Biochemist: Which surface does this nanobody cover on its target, a MoaD/ThiS family protein from Lactobacillaceae?

Target: MVTVQLRGIAEGRLGVNHIAYDLRLGSKVKDMIKKVVSLDEDLKHNIFNTTLNEPRKLCRVLVNGELAQFNQTLKTTDSVALVGVVTCDG

Starting nanobody: QVQLVESGGGLVQAGGSLRLSCAASGFTGSINWHYWYRQAPGKEREWVAAIRAKYGETRYADSVKGRFTISRDNAKNTVYLQMNSLKPEDTAVYYCNVLALDSSGIAYQYWGQGTQVTVSA

Predicted structure:
Amino acid sequence: MVTVQLRGIAEGRLGVNHIAYDLRLGSKVKDMIKKVVSLDEDLKHNIFNTTLNEPRKLCRVLVNGELAQFNQTLKTTDSVALVGVVTCDG
Amino acid sequence: QVQLVESGGGLVQAGGSLRLSCAASGFTGSINWHYWYRQAPGKEREWVAAIRAKYGETRYADSVKGRFTISRDNAKNTVYLQMNSLKPEDTAVYYCNVLALDSSGIAYQYWGQGTQVTVSA
Repeated sequence: MVTVQLRGIAEGRLGVNHIAYDLRLGSKVKDMIKKVVSLDEDLKHNIFNTTLNEPRKLCRVLVNGELAQFNQTLKTTDSVALVGVVTCDG
Repeated sequence: QVQLVESGGGLVQAGGSLRLSCAASGFTGSINWHYWYRQAPGKEREWVAAIRAKYGETRYADSVKGRFTISRDNAKNTVYLQMNSLKPEDTAVYYCNVLALDSSGIAYQYWGQGTQVTVSA
């Protein structure tokens, strides 16, 4: 298990700020993102639209305070934050 | 011990109805969301419906809108999926899932064992 801090749109949509992720479901950052967004279809649309590769909807993940790549492997000792990109101008 | 027990699956003719139940027990913290997922043979597990425990907000996959209804009995900690106008393509194992906080405020997903639904033509 690794604890993922939820910030931004993920926290708002799910109504929780920390979620446990089981690394047996996949140890890569992208596997964790896929699992988290499976809980809310609007969140999935906003975060996991990798085929369009649009910067304004890119999900950012911090691992130990550093921006992580989607293929990066997670460990149980990592500090992980899922930070949605909020493009609110108002 | 957290436990989710699905029931109500079975064999039904196309156009028929089934009602699935998911009884939740053993949670120490608040339940935030109840979900139903399904997995057809040879396919990935897919989301079907969700209900927010506190406010009763419901969400549905487009493939089931107007046919399926999710509901919750807060007193029994039980969630239902009423499935009407069933089609052969609804054939799958249906899984109950819950997003709930532990005593430290960390959300966990919990899965039931699944219940088979088979819709014959």

Structural biologist: With each chain numbered sequentially, it covers the target's H18 to A20 strand, a hydrophobic patch of V16, I19 and L39, and a charged area around R13 and D40. CDR3 pairs with the strand and shares the patch with CDR1, while CDR2 faces the charges. All structures, and all verdicts on whether a change helps or harms binding, are computed rather than measured.

Biochemist: Call the best design so far the parent. What happens when the first candidate introduces R52W and L99V?

Structural biologist: Binder R52 only grazes target G15, while L99 rests against target I19 and L39. The candidate scores far below the parent and has no reliable placement. Valine may fall short of the patch, or tryptophan may crowd its neighbours, but the two effects cannot be separated.

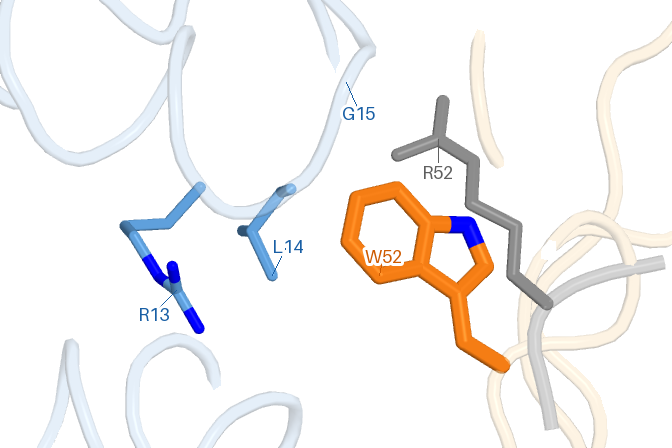
R52W near target R13, L14 and G15, with the old side chain gray, the new one orange and target residues blue. Throughout, dashed lines are the polar contacts of just the one model drawn; the discussion ignores those that don't recur across predictions.

Biochemist: What about A107M, in CDR3?

Structural biologist: The alanine nestles against target V16 and I19, and its backbone hydrogen-bonds to those of H18 and A20. Methionine is predicted to be strongly deleterious, leaving no dependable pose. Backbone pairing holds the chains close together, so there is probably little room for a long side chain.

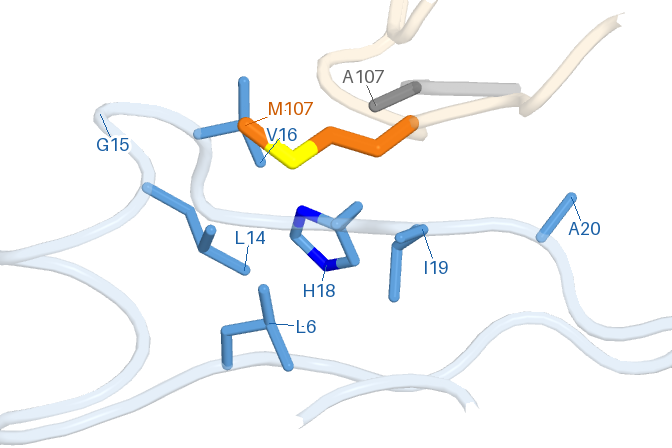
A107M laid onto the parent's pose, with target L6, L14, G15, V16, H18, I19 and A20.

Biochemist: How do L101I and G105A fare together?

Structural biologist: Binder L101 contacts target V16, and G105 brushes target N17 and H18. Predicted affinity is lower. I101 still meets V16, and A105 lies against H18 and I19 with a backbone hydrogen bond to target A20, but the pose shifts. Binder W33 moves its hydrogen bond from the backbone of target L14 to that of R13. Binder Y35 gains a bond to target D40 but stops packing against L39, and binder R59 loses its salt bridge to D40. The new contacts apparently do not repay the rearrangement.

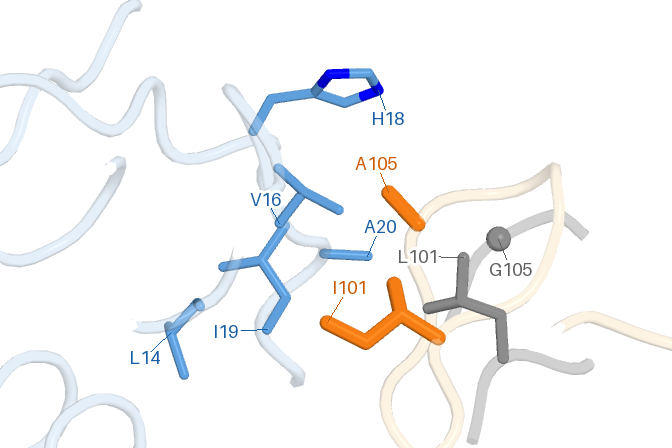
G105A and L101I with target L14, V16, H18, I19 and A20, the old binder laid onto the new pose.

Biochemist: And Y35W with G105L?

Structural biologist: Y35, in CDR1, leans on target L39 and hydrogen-bonds to its backbone, while G105 skims the start of the target strand. This candidate badly underperforms in silico, and its placement is uncertain. Both changes add bulk and one removes the tyrosine hydroxyl, so either could be responsible.

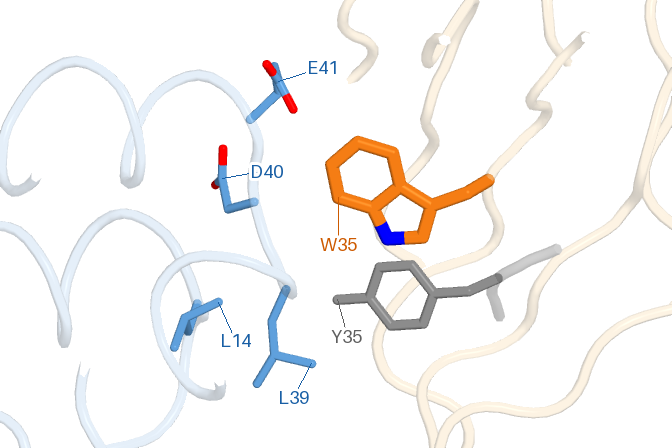
Y35W beside target L14, L39, D40 and E41.

Biochemist: What comes of N32W plus R59K?

Structural biologist: Binder N32 touches target V16. R59, in CDR2, forms a salt bridge with target D40 but sits near the similarly positive R13. The candidate is expected to be a weaker binder. W32 covers target G15 and V16, and K59 pairs with both D40 and D42 while remaining close to R13. These contacts do not explain the decline.

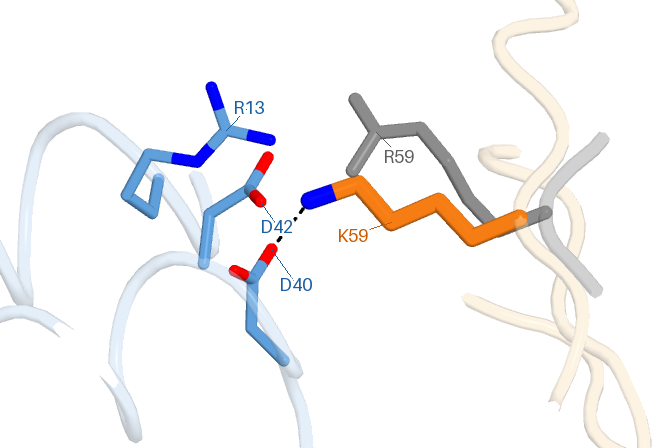
R59K among target R13, D40 and D42.

Biochemist: What does N97R do alone?

Structural biologist: N97, at the base of CDR3, makes only glancing contact with target L39. Predicted affinity is far lower with arginine, and no trustworthy complex emerges. A long, charged side chain is probably hard to accommodate beside that leucine.

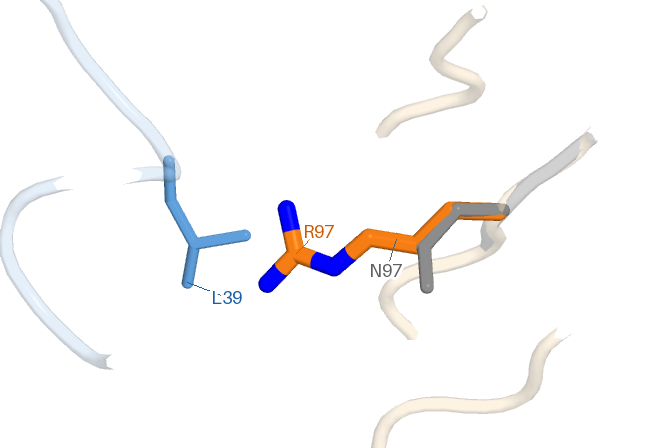
N97R laid onto the parent's pose, beside target L39.

Biochemist: Suppose R59N is combined with Y108G?

Structural biologist: R59 has its salt bridge to target D40, and binder Y108 lies against target M1 and A20. The pair scores far below the parent, with no clear binding geometry. Glycine removes an aromatic ring and may loosen CDR3, while asparagine cannot form a salt bridge. Either loss might matter.

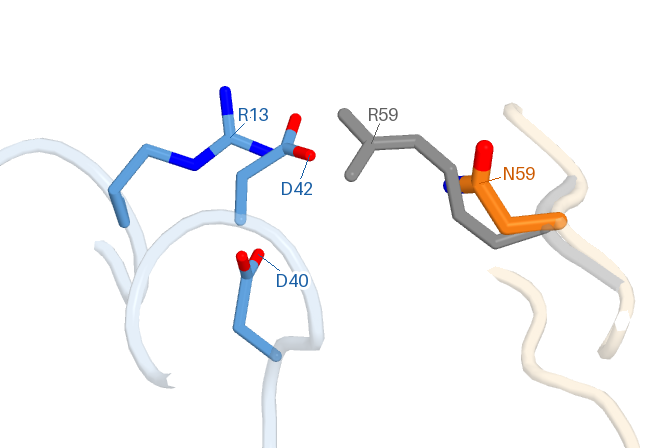
R59N laid onto the parent's pose, with target R13, D40 and D42.

Biochemist: How about L101F?

Structural biologist: The leucine sits against target V16. With phenylalanine, the nanobody is expected to be a much weaker binder and cannot be placed reliably. Both side chains are hydrophobic, so the likely problem is the size and rigid shape of the ring.

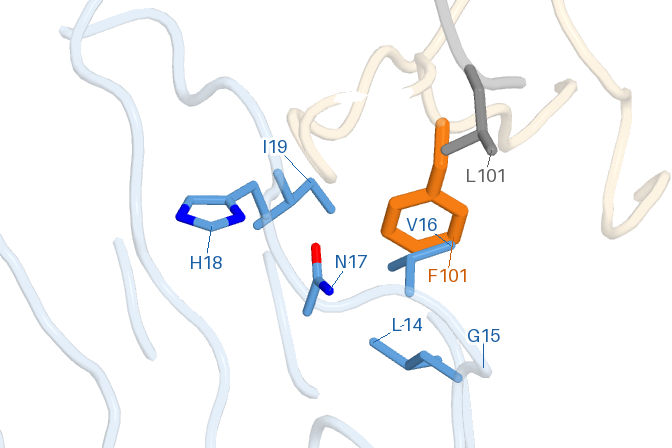
L101F laid onto the parent's pose, with target L14, G15, V16, N17, H18 and I19.

Biochemist: What is the effect of R59E?

Structural biologist: The arginine is caught between attraction to target D40 and repulsion from target R13. This candidate outperforms the starting design in silico and becomes the parent. E59 forms a salt bridge with R13, packs against target D40 and E41, and hydrogen-bonds to the E41 backbone. Binder W33 adds packing against target L14 and a bond to the R13 backbone, and binder R52 gains one to the backbone of target G12. Together these seem to outweigh placing a negative charge near target D40 and D42.

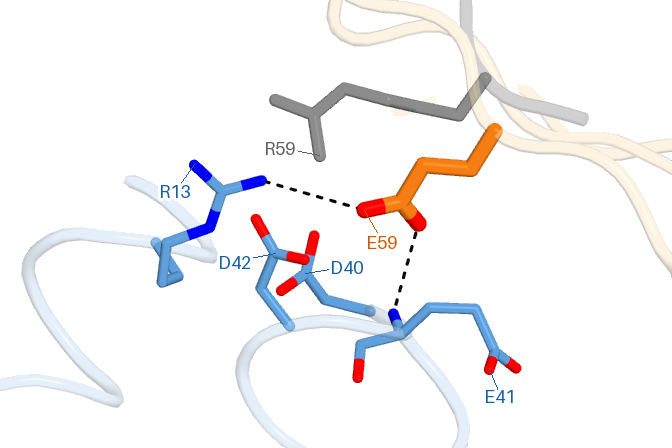
R59E among target R13, D40, E41 and D42.

Biochemist: With E59 in place, what do N32H and A53V do?

Structural biologist: In this parent, N32 touches target V16 and hydrogen-bonds to the G15 backbone, while A53 has no consistent contact with the target. The pair is predicted to be beneficial, and both changes are carried forward. H32 keeps the same contacts, and V53 still has no steady partner. Elsewhere, binder R52 now rests against target R13, and binder E57 comes near the like-charged target D40. A subtle adjustment of the loops is possible, but the contacts give no clear explanation, and neither change can be credited alone.

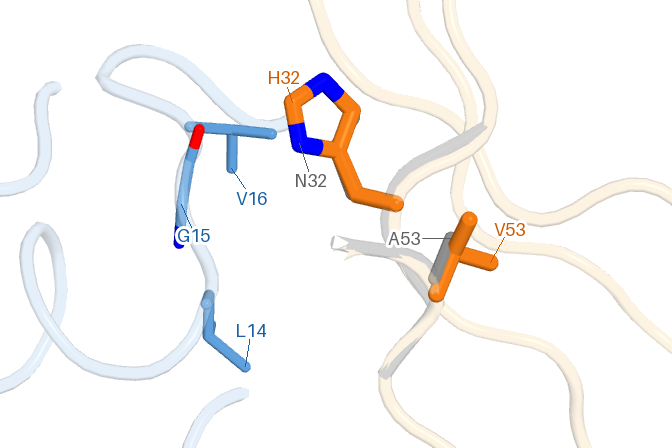
N32H and A53V, with target L14, G15 and V16.

Biochemist: Where do R52H and L101I leave things?

Structural biologist: R52 now lies along target R13, despite their shared charge, and hydrogen-bonds to the G12 and R13 backbones. L101 still meets target V16. Predicted affinity is much lower, and the pose is unresolved. Histidine may be too short to keep those bonds, although L101I also appears in an earlier losing candidate and could contribute.

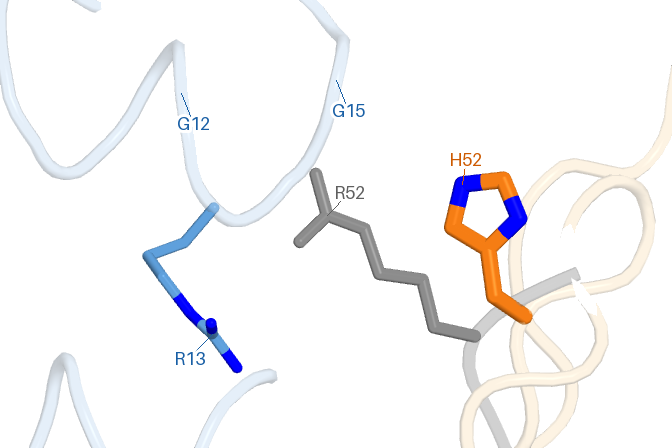
R52H near target G12, R13 and G15.

Biochemist: And W33N together with A107W?

Structural biologist: Binder W33 packs against target L14 and D40 and bonds to the L14 backbone, while A107 pairs with the target strand. The combination is predicted to be severely deleterious, with no credible pose. Tryptophan at 107 probably overfills the space, as methionine seems to, and losing the large ring at 33 may add to the cost.

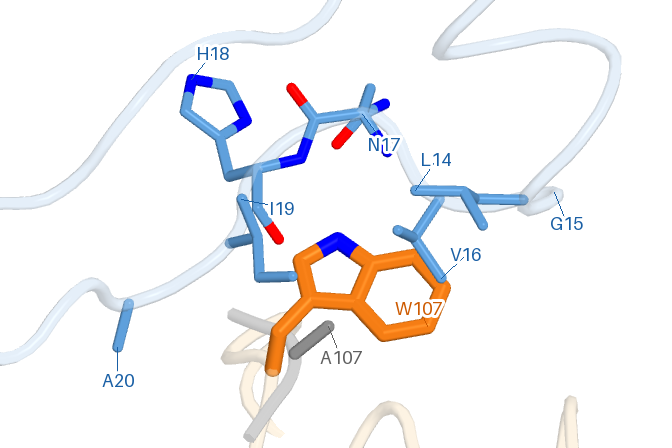
A107W laid onto the parent's pose, with target L14 through A20.

Biochemist: What happens with E59K and L101W?

Structural biologist: E59 engages target R13, D40 and E41, and L101 contacts target V16. This candidate scores far below the parent and yields no dependable complex. Lysine would put a positive charge back near R13, and tryptophan may fit as poorly as phenylalanine appears to, but their shares are unknown.

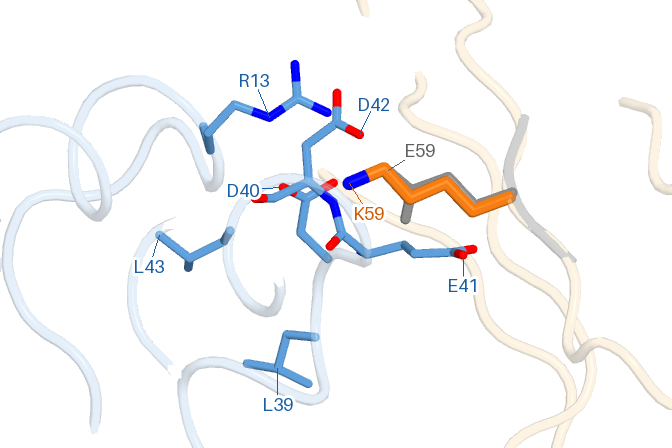
E59K laid onto the parent's pose, with target R13, L39, D40, E41, D42 and L43.

Biochemist: How does Y35M compare with the parent?

Structural biologist: The tyrosine still holds target L39 through packing and a hydrogen bond to its backbone. Methionine underperforms by a wide margin in silico, leaving the new contacts uncertain. It is hydrophobic, but lacks the flat ring and hydroxyl that probably anchor this spot.

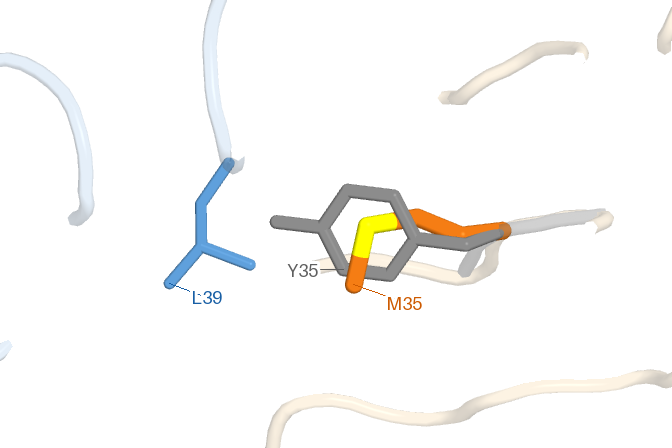
Y35M laid onto the parent's pose, beside target L39.

Biochemist: What about E59R, which restores the starting residue?

Structural biologist: The glutamate has its salt bridge to target R13 and its bond to the E41 backbone. The reversal scores below the parent. R59 regains the salt bridge with target D40 and bonds to the R13 backbone, but again faces R13's positive charge. Binder H32 and Y37 gain contacts, yet W33 loses its packing against target L14 and D40, and Y35 its bond to target L39. This suggests that glutamate suits the local charges and also helps seat CDR1.

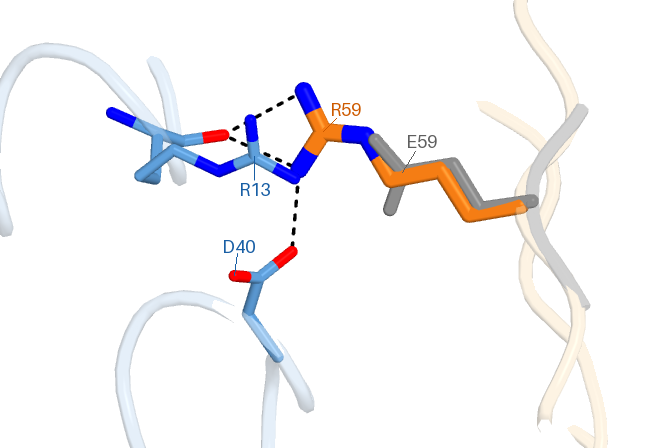
E59R with target R13 and D40, the old binder laid onto the new pose.

Biochemist: And Y35I?

Structural biologist: This replaces the same tyrosine, with its packing and hydrogen bond at target L39. The candidate is expected to be a far weaker binder, and no convincing pose is found. Isoleucine, like methionine, has no side-chain hydrogen bond donor, so hydrophobicity alone seems insufficient here.

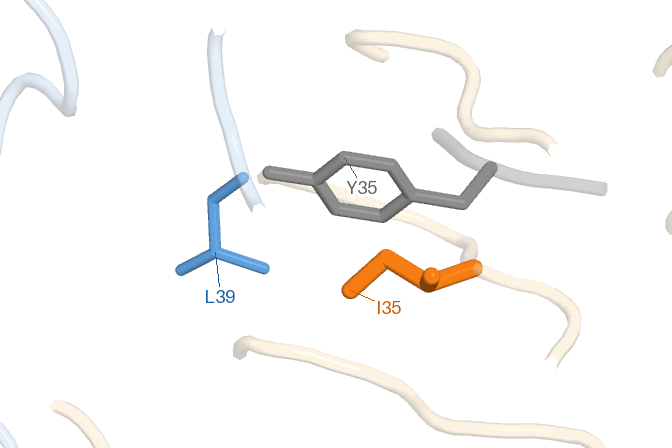
Y35I beside target L39.

Biochemist: Which design comes out best overall?

Structural biologist: The one carrying N32H, A53V and R59E. It scores far above the start, and its interface is predicted with confidence.

Final nanobody: QVQLVESGGGLVQAGGSLRLSCAASGFTGSIHWHYWYRQAPGKEREWVAAIRVKYGETEYADSVKGRFTISRDNAKNTVYLQMNSLKPEDTAVYYCNVLALDSSGIAYQYWGQGTQVTVSA

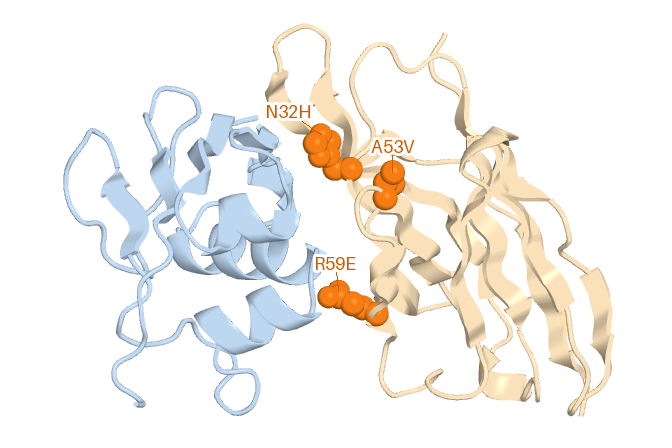
The whole final complex, with the target pale blue, the binder pale orange and the side chains changed by N32H, A53V and R59E as orange spheres.

Biochemist: So what does this target want from a binder?

Structural biologist: The predictions favor a CDR3 that lies closely along the target strand, with a small alanine at 107 pairing with the H18 and A20 backbones, flanked by binder I106 and Y108. Leucines at 99 and 101 cover target V16, I19 and L39, and binder Q109 hydrogen-bonds to target K35. In CDR1, they favor residues that both pack and bond to the target backbone: H32, W33 and Y35, with H32's benefit seen only alongside V53. In CDR2, they favor glutamate at 59, which joins E57 in pairing with target R13, while R52 reaches the nearby target backbone.

They argue against long or bulky side chains at binder position 107, aromatics at 101, arginine at 97, a positive charge at 59, and trading Y35 for a merely hydrophobic residue.